User: The target is a polymerase nucleotidyl transferase domain-containing protein from Gammaproteobacteria.

Target sequence: MEYPALLGAGMHNMTFSDLENVFVTPFSQNERRKALLSRLQAFTERLQEVPINMEVWIDGSFATIKESPGDIDLVVVCDEADVNNLPPEKRLILEELFSNQKYTKLRYECDAYFILDNFHDKSYWRGLFGFDRNEQPKGIARLKVVA

Starting minibinder sequence: SRFRRFLERFLDLSEDELRDVVRDIRDIRTAEDLIEFVRDEAIERLDASDDPDAERKKRRIRLMYHPFLIPWFDEDSIAALLREHAELAEEVLA

Predicted structure:
């Protein structure tokens, strides 16, 4: 069954409070959604150990009216120069989170992808996240993670 | 360049074909026109191909370069795209 999206078309800049108010609070049986948001918070806290600014784009069934989604689908976008200038121990955190997707899904319940900030990779993910199965536009949640 | 890698990834171009495409697009000055050209060229080549996955690839190209998404591109991303286009033209046509 295809579930209607919660966000109207476009990129929606959202805080964690906004994510809770839109994706958790409106659901009468929201225990799964509370758990997923808590796991996402832990994921972003791990990201913040890397001292660069990041964008997290959120989609998947979590961003739909589905009452009990299985995980959160997301893309993390980082500036290439920022990543290239990271100390090795901080780059290893990114490698842990994104090179071992099974670990990240088990620990954080996030289906997480990583891209460097460039026009074509962002276009790919906007196209994947920004349309439903009938090619109709839908919204993407954008969370900024500040170092 | 990232634009060269983009053209090669979506158009599967030989070196001579890349030179011809770059010559065709060198005078394009807006991101909208450049995106439209590359999208339409990629779809046209897939239509002419025997690729069994062509319909899925065309859907992907339509969505990633959908005109609805153009206003979502920030000014820095557009400027970078146009700069990379100009650099590729200098490299290939020099």
């Amino acid at each position: 069954m295809e579930y209607p999206a919660l966000l109207g078309a476009g990129m929606h800049n959202m805080t964690f409070s906004d994510l809770e108010n839109v994706f958790v609070t409106p659901f009468s049986q929201n225990e799964r959604r509370k758990a997923l948001l808590s796991r996402l918070q832990a994921f972003t806290e791990r990201l913040q150990e890397v001292p660069i600014n990041m964008e997290v784009w959120i989609d998947g069934s979590f961003a739909t009216i589905k009452e009990s989604p299985g995980d959160i689908d997301l893309v993390v976008v980082c500036d290439e120069a920022d990543v290239n200038n990271l100390p090795p121990e901080k780059r290893l955190i990114l490698e842990e989170l994104f090179s071992n997707q099974k670990y990240t899904k088990l620990r954080y319940e996030c289906d997480a992808y990583f891209i460097l900030d460039n026009f074509h990779d962002k276009s790919y993910w906007r196209g994947l996240f920004g349309f439903d199965r009938n090619e109709q536009p839908k919204g993407i949640a954008r969370l900024k993670v500040v170092a | 360049s990232r634009f060269r890698r983009f053209l090669e990834r979506f158009l599967d171009l030989s070196e001579d074909e890349l030179r011809d495409v770059v010559r065709d697009i060198r005078d394009i000055r807006t991101a909208e026109d450049l995106i439209e050209f590359v999208r339409d060229e990629a779809i046209e080549r897939l239509d002419a191909s025997d690729d069994p996955d062509a319909e899925r690839k065309k859907r992907r190209i339509r969505l990633m370069y959908h005109p609805f998404l153009i206003p979502w591109f920030d000014e820095d991303s557009i400027a970078a795209l146009l700069r990379e286009h100009a650099e590729l033209a200098e490299e290939v046509l020099a």

All structures and binding effects here are computed, not measured.

Predict the consequence of the binder changes R2K and H66F for target engagement.

Model: Probably weaker engagement, so the starting design remains the current lead. In it, binder R2 forms a salt bridge with target E80, and binder H66 rests against target F131. The variant has no reliable predicted placement, and neither change can be blamed alone.

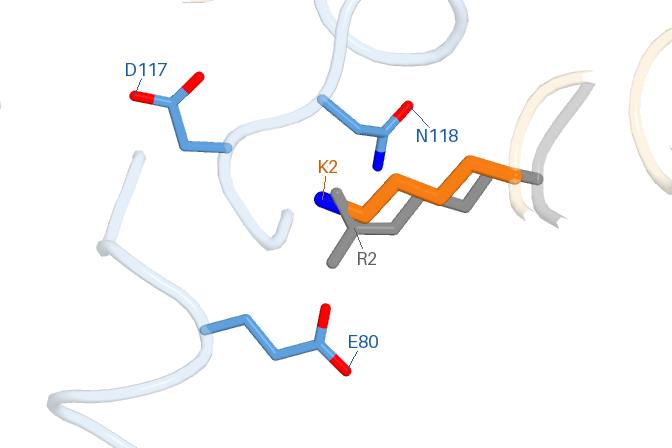
R2K overlaid on the starting pose near target E80, D117 and N118, with the old side chain gray, the new orange and target residues blue. These views use one predicted model apiece and draw its polar contacts as dashes; only those that persist from model to model count as bonds in the text.

User: Should I expect M64F with W72G to leave binding intact, or change it?

Model: Expect a change for the worse. Binder M64 lies against target S123 and Y124, while binder W72 covers target A9, G10 and M11. No convincing complex emerges. Losing the large tryptophan ring is a plausible cause, though the effects aren't separated.

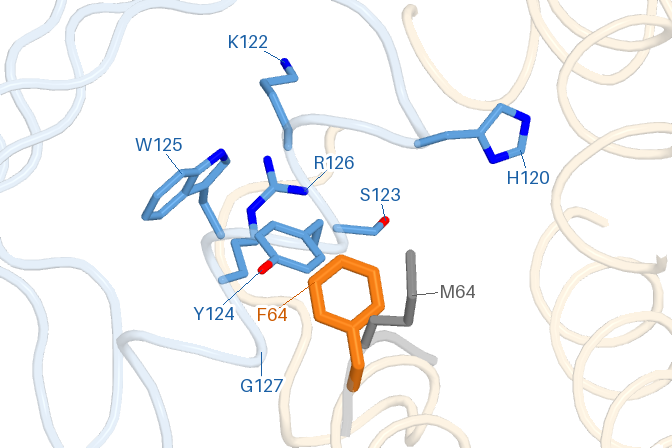
M64F overlaid on the starting pose near target H120, S123 and Y124.

User: Is I35Y a neutral change as far as binding goes?

Model: No, it's predicted to be detrimental. I35, in the binder's third helix, touches target F119. Tyrosine may be too bulky there, although the variant's position is too uncertain to tell.

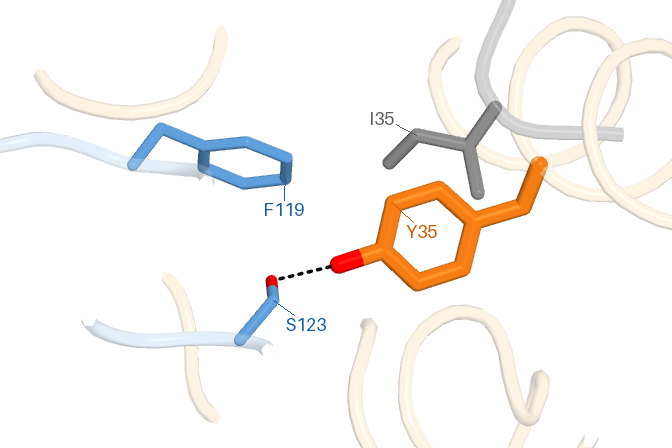
I35Y beside target F119 and S123.

User: What would L63R with W72L do to target engagement?

Model: Probably weaken it. Binder L63 sits against target G127, F131 and E135, and leucine at binder position 72 offers less surface than tryptophan. Without a dependable pose, the new contacts are unknown.

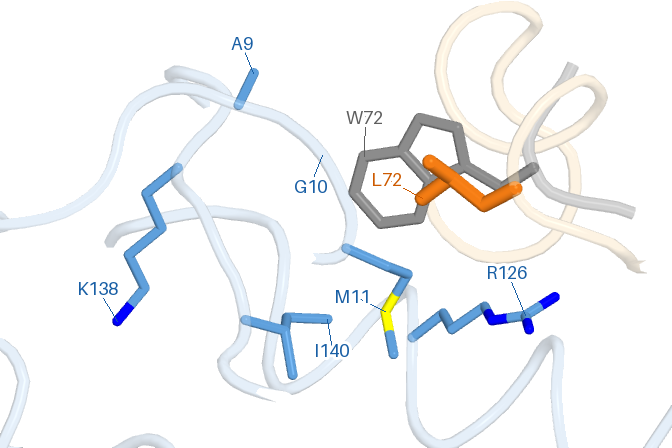
W72L near target A9, G10 and M11.

User: Would I28K with H66R leave binding intact?

Model: No, predicted binding worsens. Binder I28 has no consistent target contact, while H66R replaces the ring beside target F131 with a flexible, charged chain. Either could matter, and the variant cannot be placed with confidence.

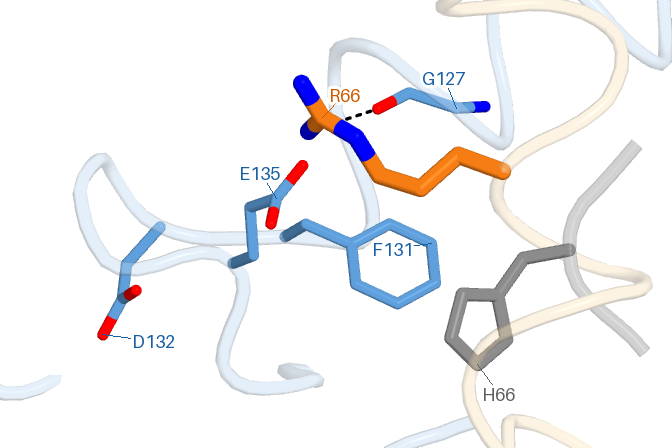
H66R near target F131, D132 and E135.

User: Is F73Y neutral for binding?

Model: No, it's predicted to be beneficial, and this design becomes the current lead. Both rings lie against target F119 and R126, so the contacts don't explain why adding a hydroxyl to this binder loop helps.

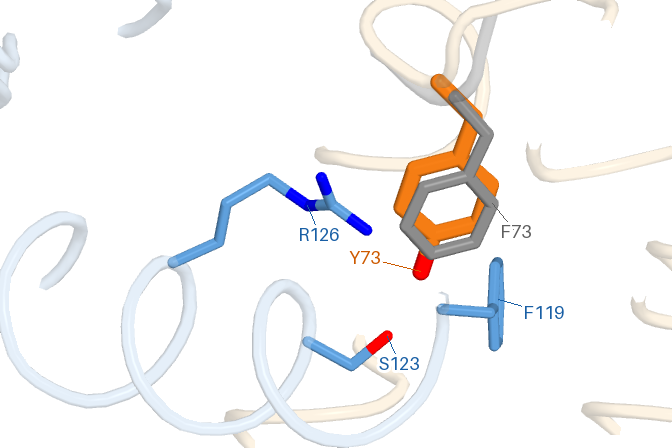
F73Y beside target F119, S123 and R126.

User: Predict the consequence of adding F10A and S77E.

Model: Probably much stronger engagement, and both carry forward. S77, in the binder's fifth helix, hydrogen-bonds to target K122. Glutamate instead forms salt bridges with target K122 and R126 and leans on F119. Binder A10 only grazes target H120, where F10 has no stable contact. Elsewhere, binder F6 gains target F119, while binder R2 loses its contacts. E77 looks like the larger contributor, but this design doesn't isolate it.

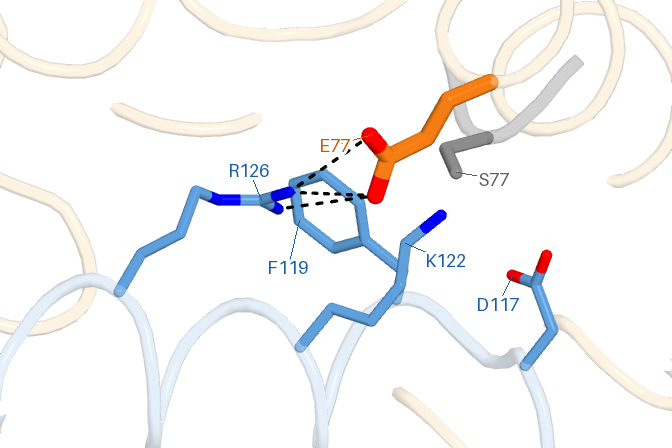
S77E among target F119, K122 and R126.

User: Should I expect F6R to preserve binding, or alter it?

Model: Expect it to get far worse. F6, in the binder's first helix, nestles against target F119 and H120. Arginine keeps target H120 and hydrogen-bonds to N118, but gives up F119, and binder R9 loses its salt bridge to target D121. A polar contact seems a poor substitute for aromatic packing here.

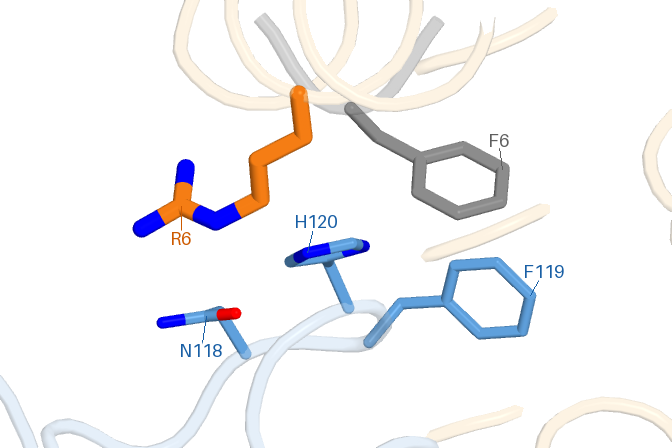
F6R beside target N118, F119 and H120.

User: Is E77R a neutral change?

Model: No, it's predicted to be highly detrimental. Arginine pairs with target D79 and D117, abandoning F119, K122 and R126, and binder D74 loses a salt bridge to target R142. The new charge pairs apparently can't repay those losses.

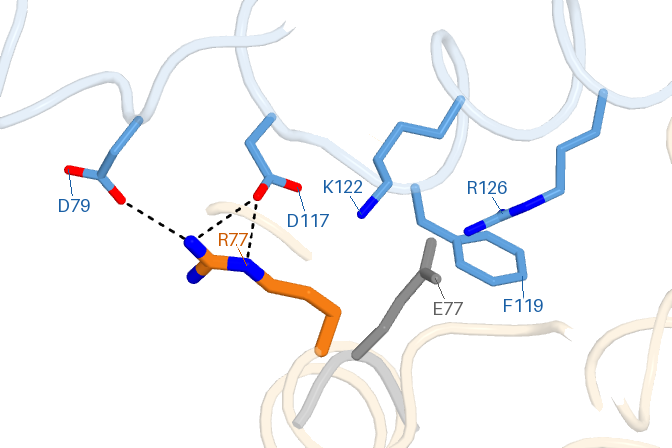
E77R among target D79, D117, F119, K122 and R126.

User: How would L63W affect target engagement?

Model: It probably weakens it. In the binder's fourth helix, tryptophan keeps target G127 and F131 and adds Y124 and L128, but loses E135. Leucine may simply fit this surface better than a broad, rigid ring.

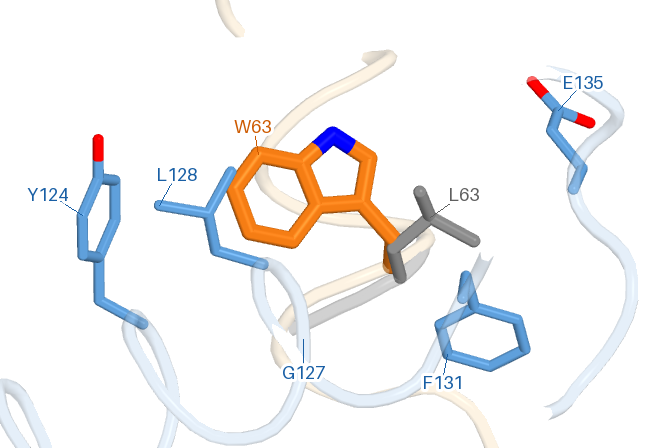
L63W near target Y124, G127, L128, F131 and E135.

User: Would L63R with E77D leave binding intact, or change it?

Model: Change it, much for the worse, in the prediction. Binder R63 keeps target G127 and F131 and forms a salt bridge with E135. The shorter binder D77 retains target K122, but loses F119 and R126 and sits near negatively charged D117. Lost reach and repulsion could explain the drop, though R63 may contribute.

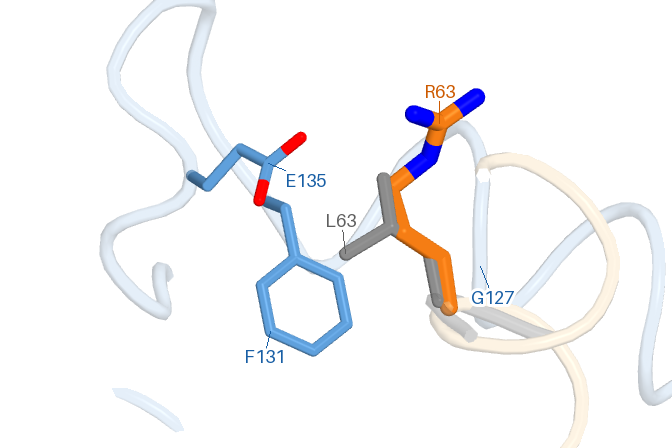
L63R beside target G127, F131 and E135.

User: Is M64Q with E77L neutral as far as binding goes?

Model: No, the pair is predicted to be beneficial, and this design becomes the current lead. Binder Q64 keeps methionine's contacts with target S123 and Y124, and its amide adds hydrogen bonds to the backbone and side chain of target H120. Binder L77 gives up the salt bridges but still touches target F119. That packing may matter more than charge, or Q64 may be offsetting a loss.

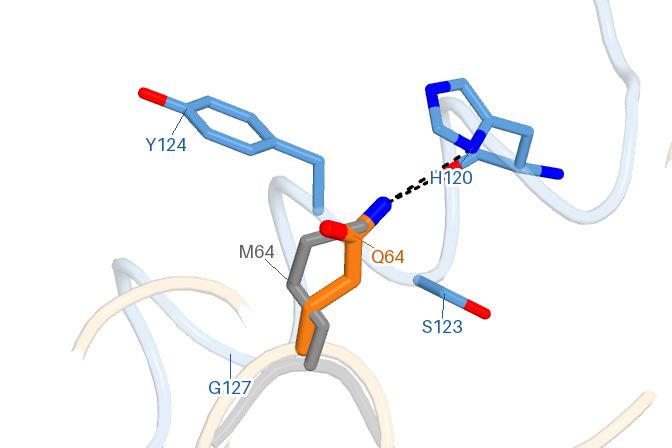
M64Q beside target H120, S123 and Y124.

User: Predict the consequence of R60H for target engagement.

Model: Probably much weaker engagement. Binder R60 lies along target Y124 and L128. Histidine keeps both, adds target G127 and hydrogen-bonds to the Y124 backbone. However, binder L63 loses target G127, and binder Q64 and Y65 lose hydrogen bonds to the target's H120 side chain. The cost may lie in unsettling these neighbours.

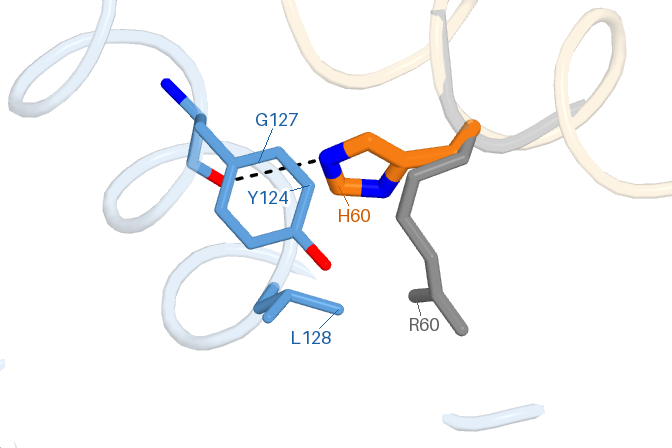
R60H near target Y124, G127 and L128.

User: Should I expect R5H with Q64L to leave binding intact?

Model: No, expect it to be far worse. Binder R5 forms a salt bridge with target E80, which a mostly uncharged histidine is unlikely to match, and leucine cannot reproduce glutamine's hydrogen bonds to target H120. These are inferences, since no trustworthy bound arrangement emerges.

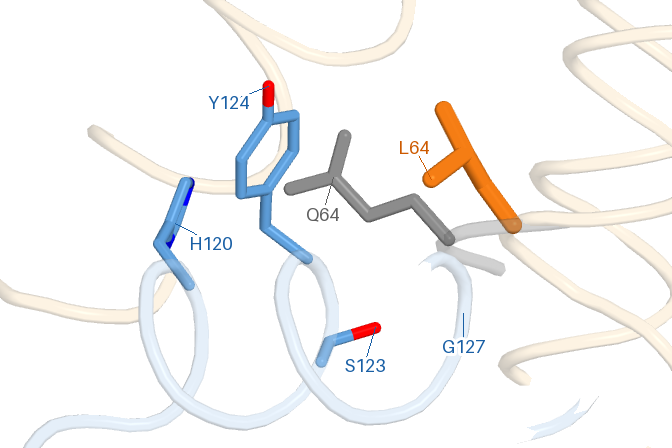
Q64L near target H120, S123 and Y124.

User: Is R5P with Q64F neutral?

Model: No, it's predicted to be very detrimental. The binder again loses the side chains that pair with target E80 and H120, and proline may also distort its first helix. The complex is too uncertain to show which matters more.

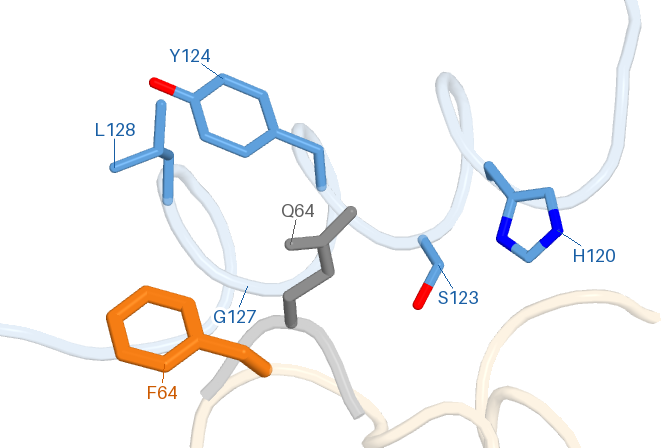
Q64F near target H120, S123, Y124 and L128.

User: What would L63S with Y73F do to engagement?

Model: Probably weaken it greatly. Serine removes most of the nonpolar surface facing target G127, F131 and E135, while Y73F undoes a favorable change beside target F119 and R126. Both may contribute, but the new contacts can't be modelled reliably.

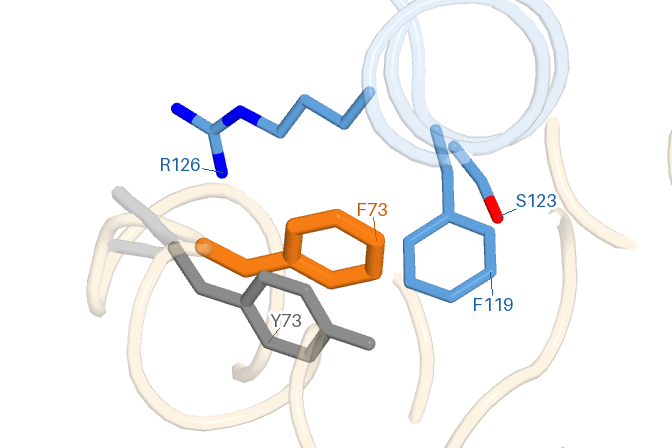
Y73F beside target F119, S123 and R126.

User: Which design ranks best overall?

Model: The one carrying F10A, M64Q, F73Y and S77L relative to the start. It is predicted to bind far better than the starting design, with a confidently modelled interface.

Its sequence: SRFRRFLERALDLSEDELRDVVRDIRDIRTAEDLIEFVRDEAIERLDASDDPDAERKKRRIRLQYHPFLIPWYDEDLIAALLREHAELAEEVLA

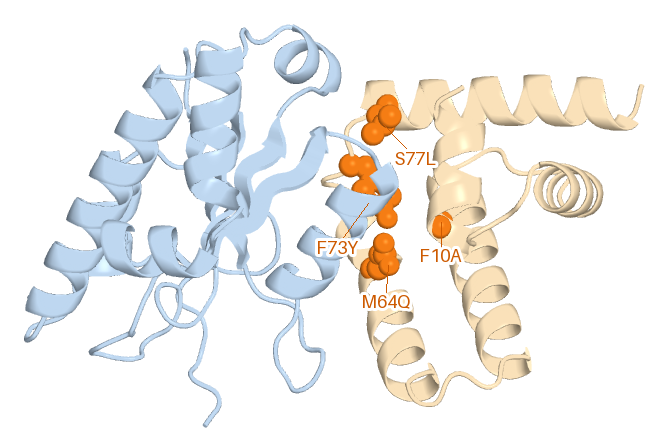
The whole final complex, with the target pale blue, the binder pale orange and side chains that differ from the start as orange spheres.

User: What does this target want from a binder?

Model: The predictions favor nonpolar and aromatic side chains around target F119, supplied by binder F6, I35, Y65, Y73, L77, I78 and L81. Tyrosine outranks phenylalanine at 73. At 77, the better designs carry leucine or glutamate, both of which reach that target ring.

Along the target's helix, they favor binder R60 against target Y124 and L128, a medium-sized hydrophobic L63 against target G127 and nearby F131, and a hydrogen-bonding Q64 facing target H120. The best design also keeps binder W72 on target A9 to M11, binder H66 on target F131, and salt bridges from binder R5 and R9 to target E80 and D121. Binder positions 5, 10, 64, 66 and 72 vary only in paired changes, so their preferences are less certain.

The predictions argue against bulky rings at binder positions 35 and 63, arginine at 6 or 77, and histidine at 60. They favor preserving the existing packing and hydrogen bonds over adding a contact that displaces them.